Client: A methionine on one of the target's helices touches several binder side chains at once. The target is the UPF0213 protein SAMN05421784_10485 from Enterobacterales, and the design is a 72-residue minibinder.

Target sequence: MNIKESNWYIYLIRTQSGSLYTGITTDISRRLMQHASGKGAKALRGKGPLILVYQSLVKDRETALKVEYRIKKLSKRQKERLIMLQPLCITTYLVTFGLSEKFLTQSVNP

Starting design: QNLDFSNMSVANALYVGVQYILHYLENGEKERAKRLMRRLMKDPVLRKEVLRVADDPPDEVKELLKEVLEEQ

Structure prediction before any mutation:
């Protein structure tokens, strides 16, 4: 009940060009080593220095997959805001942010 | 890049450090790569993490790590 065999994380990496990569893992350091060694995502190969710009612990694998999907659907601007704000709880942030965006509808002004 | 603990998580510091080590090795700058590895291994927390994931980097980084450890 108290013991977790592994923790799940969501993370974002910024490439040299400024593009963002979203991933999940149970071991941030090992996964980053794989990316650094060219054994990870092919999209990151040859993209210069990579910088981890956000990470958050999530409850389990199912949550990690849902959060990853949601973040990948965000625009670049929305991802940059997420990175700027550094929310402690990513699931709460995405629920709150999503409701605000949907109710306001994109591009609508008073 | 500056591998200052106060400005980076352990995972990010290790990642950035290994990225630069690989860059130096690919460009034939082995002594620069060694100096950076020594810097990572100086910090007790980074050292522990480097050793924990030591099997994941490419062989050339693993070999460099062995060389640095043998200097002790």
């Amino acid at each position: 009940m108290n013991i977790k065999e592994s923790n799940w994380y969501i993370y974002l990496i910024r490439t040299q060009s400024g593009s963002l990569y979203t991933g999940i893992t149970t071991d941030i350091s090992r996964r980053l080593m794989q990316h650094a060694s060219g054994k990870g995502a092919k999209a990151l190969r040859g993209k210069g220095p990579l910088i981890l710009v956000y990470q958050s612990l999530v409850k389990d694998r199912e949550t990690a997959l849902k959060v990853e999907y949601r973040i990948k659907k965000l625009s670049k601007r929305q991802k940059e805001r997420l990175i700027m704000l550094q929310p402690l709880c990513i699931t709460t942030y995405l629920v709150t942010f999503g409701l605000s965006e949907k109710f306001l509808t994109q591009s609508v002004n008073p | 890049q500056n591998l200052d603990f106060s400005n980076m998580s352990v995972a990010n510091a290790l990642y950035v450090g290994v990225q630069y080590i690989l860059h130096y090795l690919e460009n034939g700058e082995k002594e620069r790569a060694k100096r950076l590895m020594r810097r990572l291994m100086k910090d007790p927390v980074l050292r522990k993490e480097v050793l924990r994931v030591a099997d994941d980097p490419p062989d050339e980084v693993k070999e460099l790590l062995k060389e640095v450890l043998e200097e002790q």

Consultant: That is target Met33, which meets Leu14, Tyr15 and Val18 from the binder's first helix and Asp56 from its third. Every structure and change in binding here comes from computation, not measurement.

Client: Each mutant builds on the current lead, initially the starting design. What do Asn12Tyr and Pro58Trp together do to affinity?

Consultant: They lower predicted affinity. Binder Asn12 originally hydrogen-bonds to the backbone of target Leu52, while Pro58, in a binder loop, rests against target Ser37. The mutant has no reliable modelled placement, and neither substitution can be blamed alone.

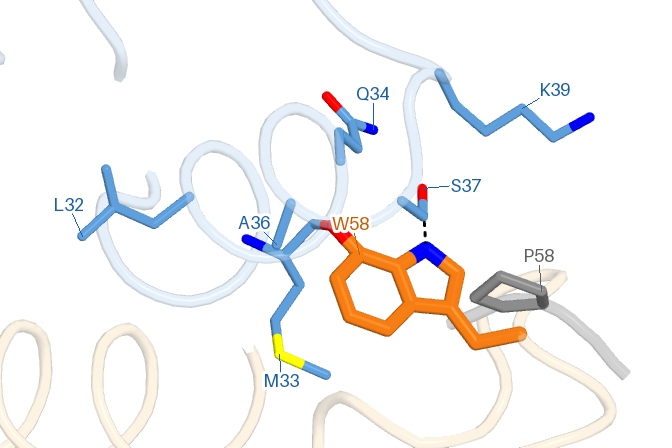
Pro58Trp near target Met33, Ala36 and Ser37, with the old side chain gray, the new one orange and target residues blue. The close-ups each come from a single predicted structure, whose polar contacts are dashed; some don't hold up in repeat predictions, and the text doesn't count them.

Client: Is Pro57Met good or bad for binding?

Consultant: Very good, by prediction, and it becomes the current lead. This loop proline only grazes target Ser37 and Lys39, whereas methionine reaches target Met33. Binder Val53 also gains contact with target Ser29 and Met33, so fuller burial of that nonpolar side chain probably helps.

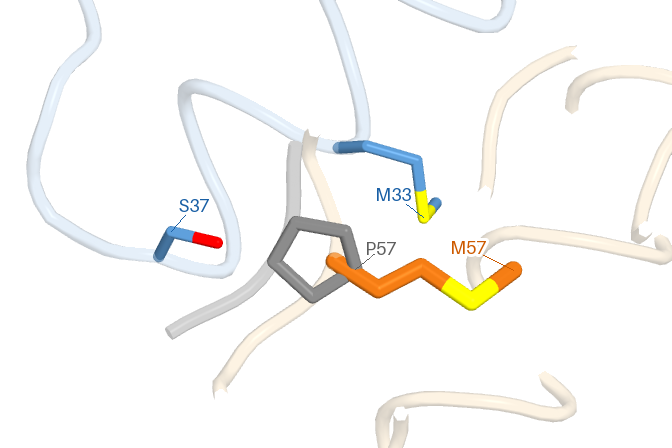
Pro57Met with target Met33 and Ser37.

Client: Does Leu14Ala make it bind better?

Consultant: No, predicted binding is far worse. Leucine lies against target Met33, and alanine is presumably too short to cover it, though the mutant cannot be placed with confidence.

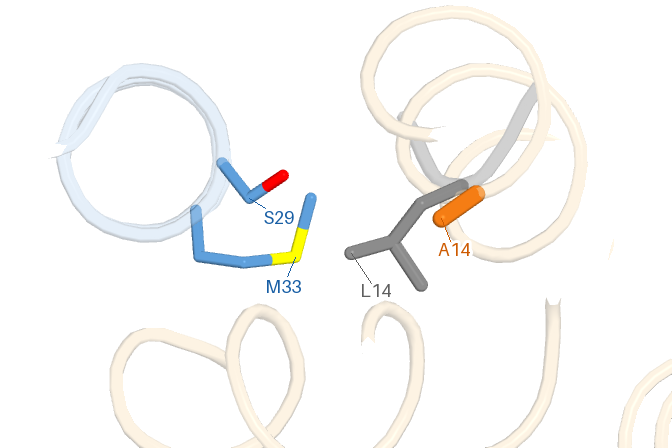
Leu14Ala laid onto the earlier design's pose, with target Ser29 and Met33.

Client: How does Arg52Ala, in the third helix, affect affinity?

Consultant: Computed affinity drops sharply. The arginine forms a salt bridge with target Asp27 and a backbone hydrogen bond to target Arg30, despite their shared positive charge. Losing the bridge may be the cost, but the mutant's contacts are uncertain.

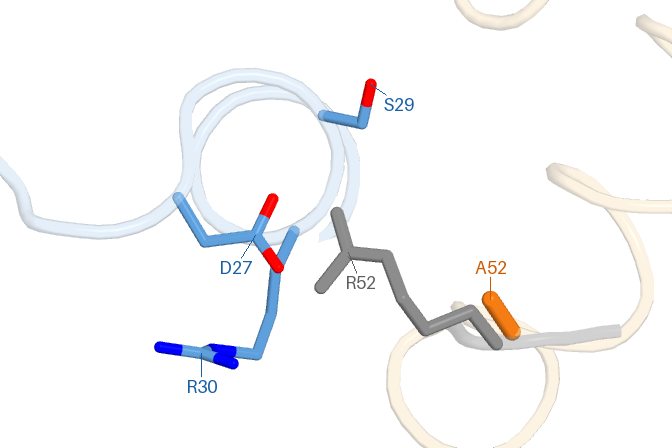
Arg52Ala with target Asp27, Ser29 and Arg30.

Client: Good or bad for binding: Asn12Ile with Pro58Ser?

Consultant: Very bad, in the prediction. Isoleucine still touches target Leu52, but its side chain cannot make asparagine's hydrogen bond. Serine only skims target Ser37 and Lys39, where proline sits against target Ala36 and Ser37. New hydrogen bonds elsewhere apparently fail to compensate, and either substitution could be responsible.

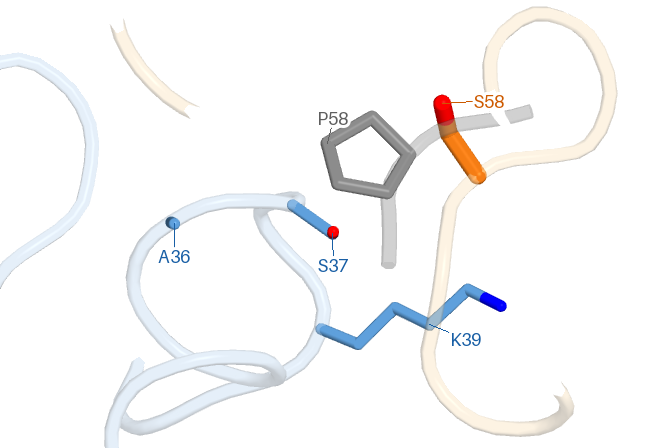
Pro58Ser with target Ala36, Ser37 and Lys39.

Client: Does Leu14Val improve binding?

Consultant: No, it is expected to bind much worse. Valine is nonpolar but shorter than leucine and hardly reaches target Met33, which suggests that reach matters here. Binder Pro58 also loses touch with target Ala36.

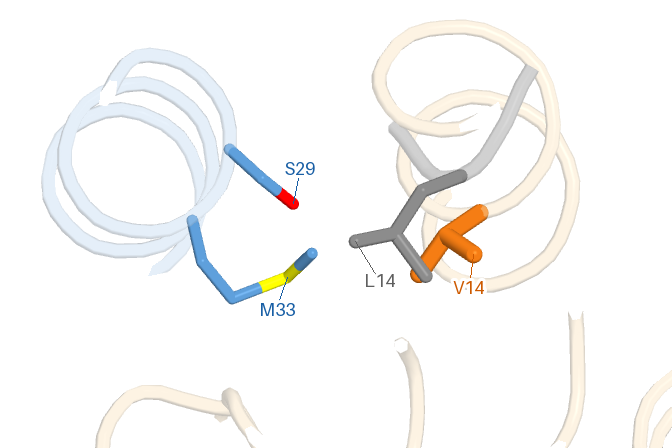
Leu14Val with target Ser29 and Met33.

Client: What does Leu14Met do to affinity?

Consultant: Nothing meaningful; predicted affinity holds steady. Methionine keeps the contact with target Met33 and adds target Ser29, while contacts elsewhere with target Ile28 and Ala36 disappear. A sufficiently long nonpolar side chain seems acceptable, but the current lead keeps Leu14.

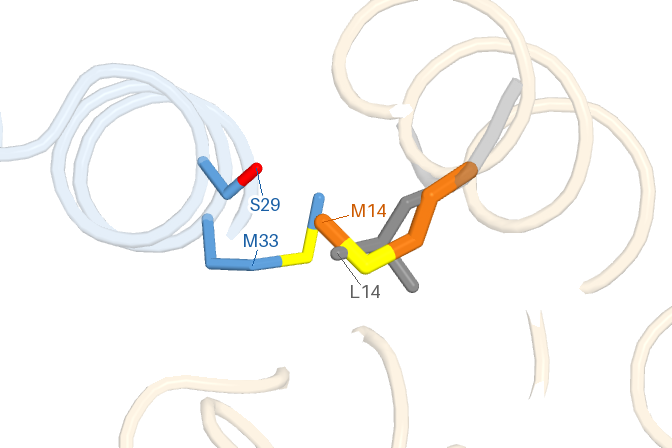
Leu14Met with target Ser29 and Met33.

Client: Is Tyr15Met good or bad for binding?

Consultant: Good, with a large predicted gain, so it joins Met57 in the current lead. Tyrosine touches target Leu32, Met33, Ala36 and Leu50. Methionine gives up Met33 but adds target Ile13, Ile51 and Leu52, perhaps because a flexible chain fits this hydrophobic patch better than a rigid ring. Binder Gln19 also gains a hydrogen bond to the backbone of target Leu50.

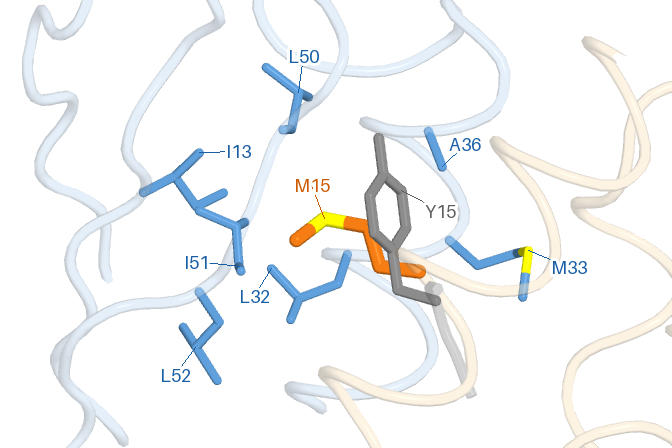
Tyr15Met with target Ile13, Leu32, Ala36, Leu50, Ile51 and Leu52.

Client: Does Gln19Ile, in the first helix, strengthen binding?

Consultant: No, modelled binding is far weaker. Isoleucine still touches target Leu50, but loses the hydrogen bond and the contacts with target Ala36 and Pro49. The damage seems to spread, since binder Asn12 loses its hydrogen bond and binder Met15 loses target Ile51 and Leu52.

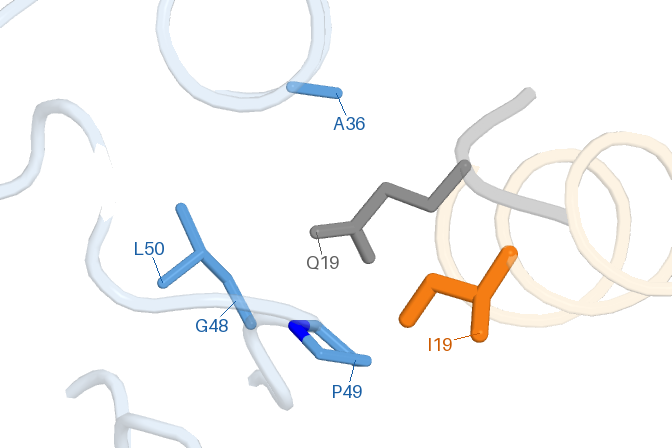
Gln19Ile with target Ala36, Pro49 and Leu50.

Client: What happens to affinity with Arg52Phe?

Consultant: It is predicted to fall steeply. The ring lies against target Arg30, but the salt bridge to target Asp27 and the backbone hydrogen bond are gone. In this design, the ring's contact appears to be a poor trade for them.

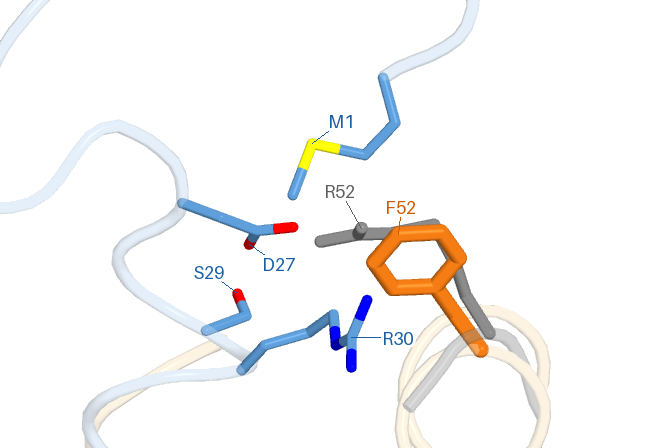
Arg52Phe with target Asp27, Ser29 and Arg30.

Client: Good or bad: Gln19His together with Arg52Phe?

Consultant: Good. Predicted binding improves, and both substitutions enter the current lead. Histidine lies against the target loop at Gly48 and Pro49, giving up glutamine's hydrogen bond. Phenylalanine again lacks the salt bridge but meets target Ser29 as well as Arg30, and binder Asn12 gains target Ile51.

Since Arg52Phe alone does badly, histidine makes the difference when phenylalanine is present. Its effect alone is unknown, and the contacts don't fully explain the reversal.

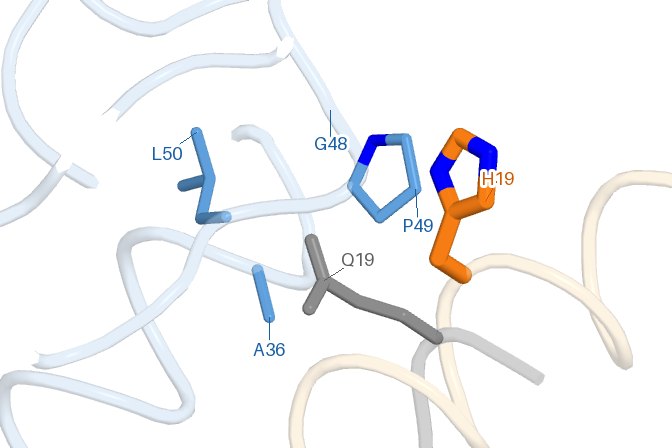
Gln19His with target Gly48, Pro49 and Leu50.

Client: Does Tyr20Asp make it bind better?

Consultant: No, computed binding is much worse. Tyrosine only brushes target Pro49, and aspartate makes no lasting contact, so the direct contacts explain little. Aspartate is a poor helix former and might unsettle the binder's first helix.

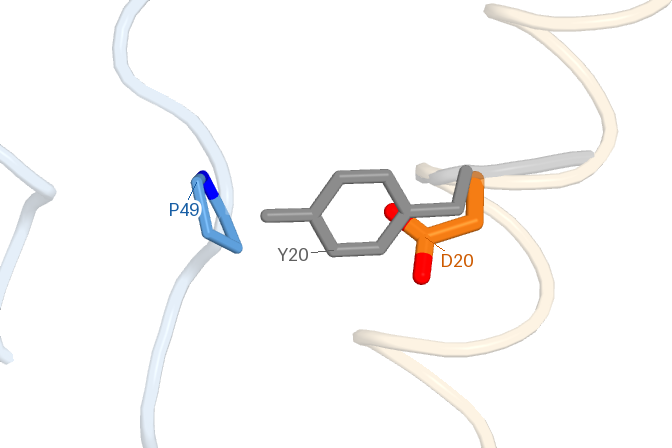
Tyr20Asp with target Pro49.

Client: What do Asn12Tyr and Met15Val do to affinity?

Consultant: They greatly lower predicted affinity. In the current lead, both positions touch the target strand at Ile51 and Leu52, but the mutant has no dependable bound arrangement. Tyrosine may crowd the strand, or valine may fall short of the hydrophobic patch; their effects can't be separated.

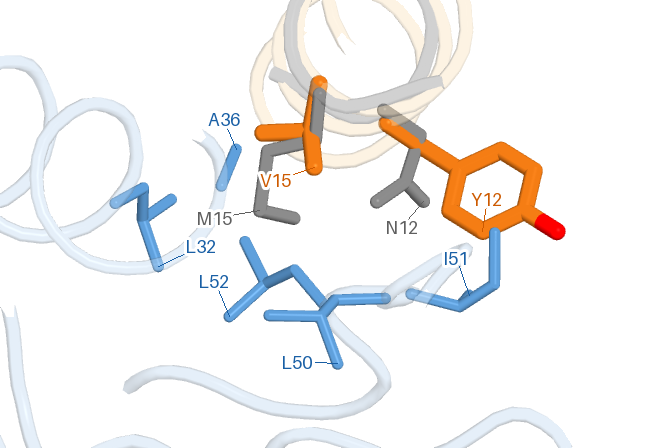
Met15Val and Asn12Tyr laid onto the earlier design's pose, with target Leu32, Ala36, Leu50, Ile51 and Leu52.

Client: Is Leu14Arg good or bad for binding?

Consultant: Bad, by a wide predicted margin. Arginine trades leucine's contact with target Met33 for a hydrogen bond to target Ser29, while binder Glu49 loses its own bond to that serine. As with the shorter replacements, uncovering Met33 is the likely cost.

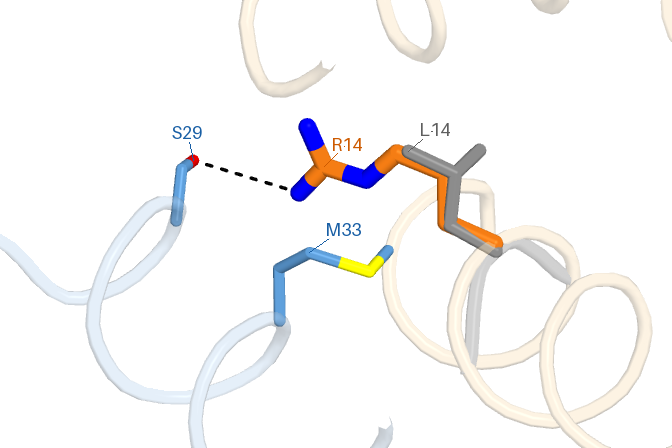
Leu14Arg with target Ser29 and Met33.

Client: Does His19Arg improve binding?

Consultant: No, it is predicted to bind far worse. Histidine's compact ring fits against target Gly48 and Pro49, where a long, charged chain may not. That remains a guess, because the mutant's position on the target is unresolved.

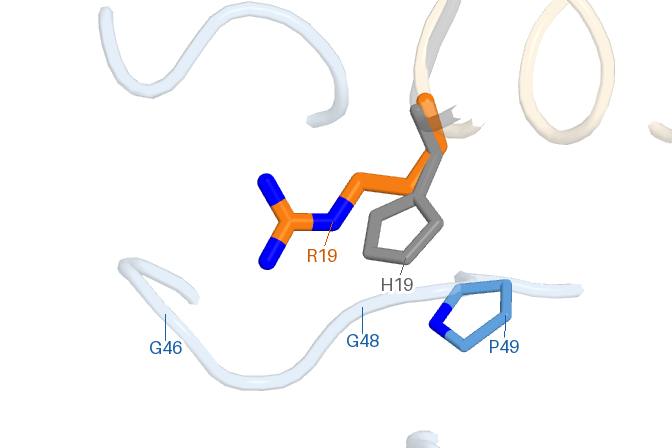
His19Arg laid onto the earlier design's pose, with target Gly46, Gly48 and Pro49.

Client: How do Asn12Leu and Pro58Leu change affinity?

Consultant: Expected affinity falls a long way. Leucine cannot reproduce asparagine's hydrogen bond to target Leu52, and removing proline may loosen the binder loop beside target Ser37. No trustworthy arrangement emerges, and the pair leaves each substitution's share unknown.

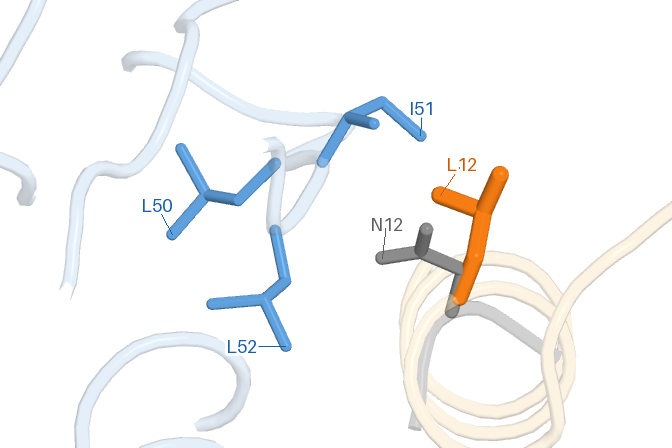
Asn12Leu laid onto the earlier design's pose, with target Leu50, Ile51 and Leu52.

Client: Which design is best overall?

Consultant: The one carrying Tyr15Met, Gln19His, Arg52Phe and Pro57Met. It is predicted to bind far better than the start, with a confidently modelled interface.

Final design: QNLDFSNMSVANALMVGVHYILHYLENGEKERAKRLMRRLMKDPVLRKEVLFVADDMPDEVKELLKEVLEEQ

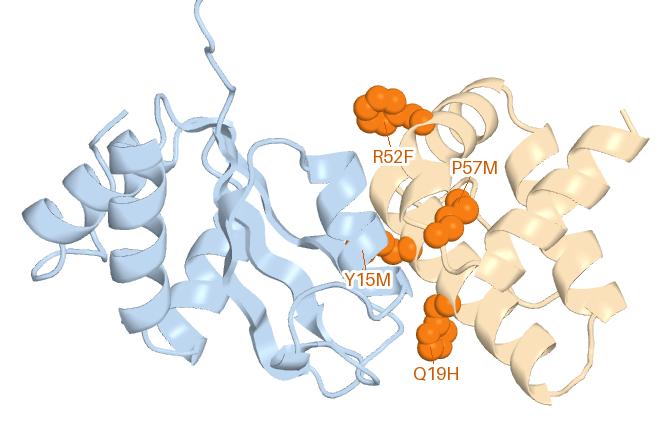
The whole final complex, with the target pale blue, the binder pale orange and side chains that differ from the start as orange spheres.

Client: So what does this target want from a binder?

Consultant: The predictions favor nonpolar side chains with enough reach in two places. Binder Leu14, Val18, Val53 and Met57 surround target Met33, with methionine serving about equally well at position 14. Binder Met15 fills the patch between the target's helix and its strand at Ile51 and Leu52.

Around that core, the favored design keeps polar links: binder Asn12 to the backbone of target Leu52, binder Glu49 to target Ser29, and a salt bridge from binder Asp56 to target Arg30, although the latter two are never varied. Binder His19 and Phe52 are favored as a pair, whereas with Gln19 the predictions prefer Arg52.

They argue against short or positively charged side chains at binder position 14, isoleucine or arginine at 19, and aspartate at 20. They also favor keeping binder Asn12 and Pro58, though that evidence comes only from paired substitutions.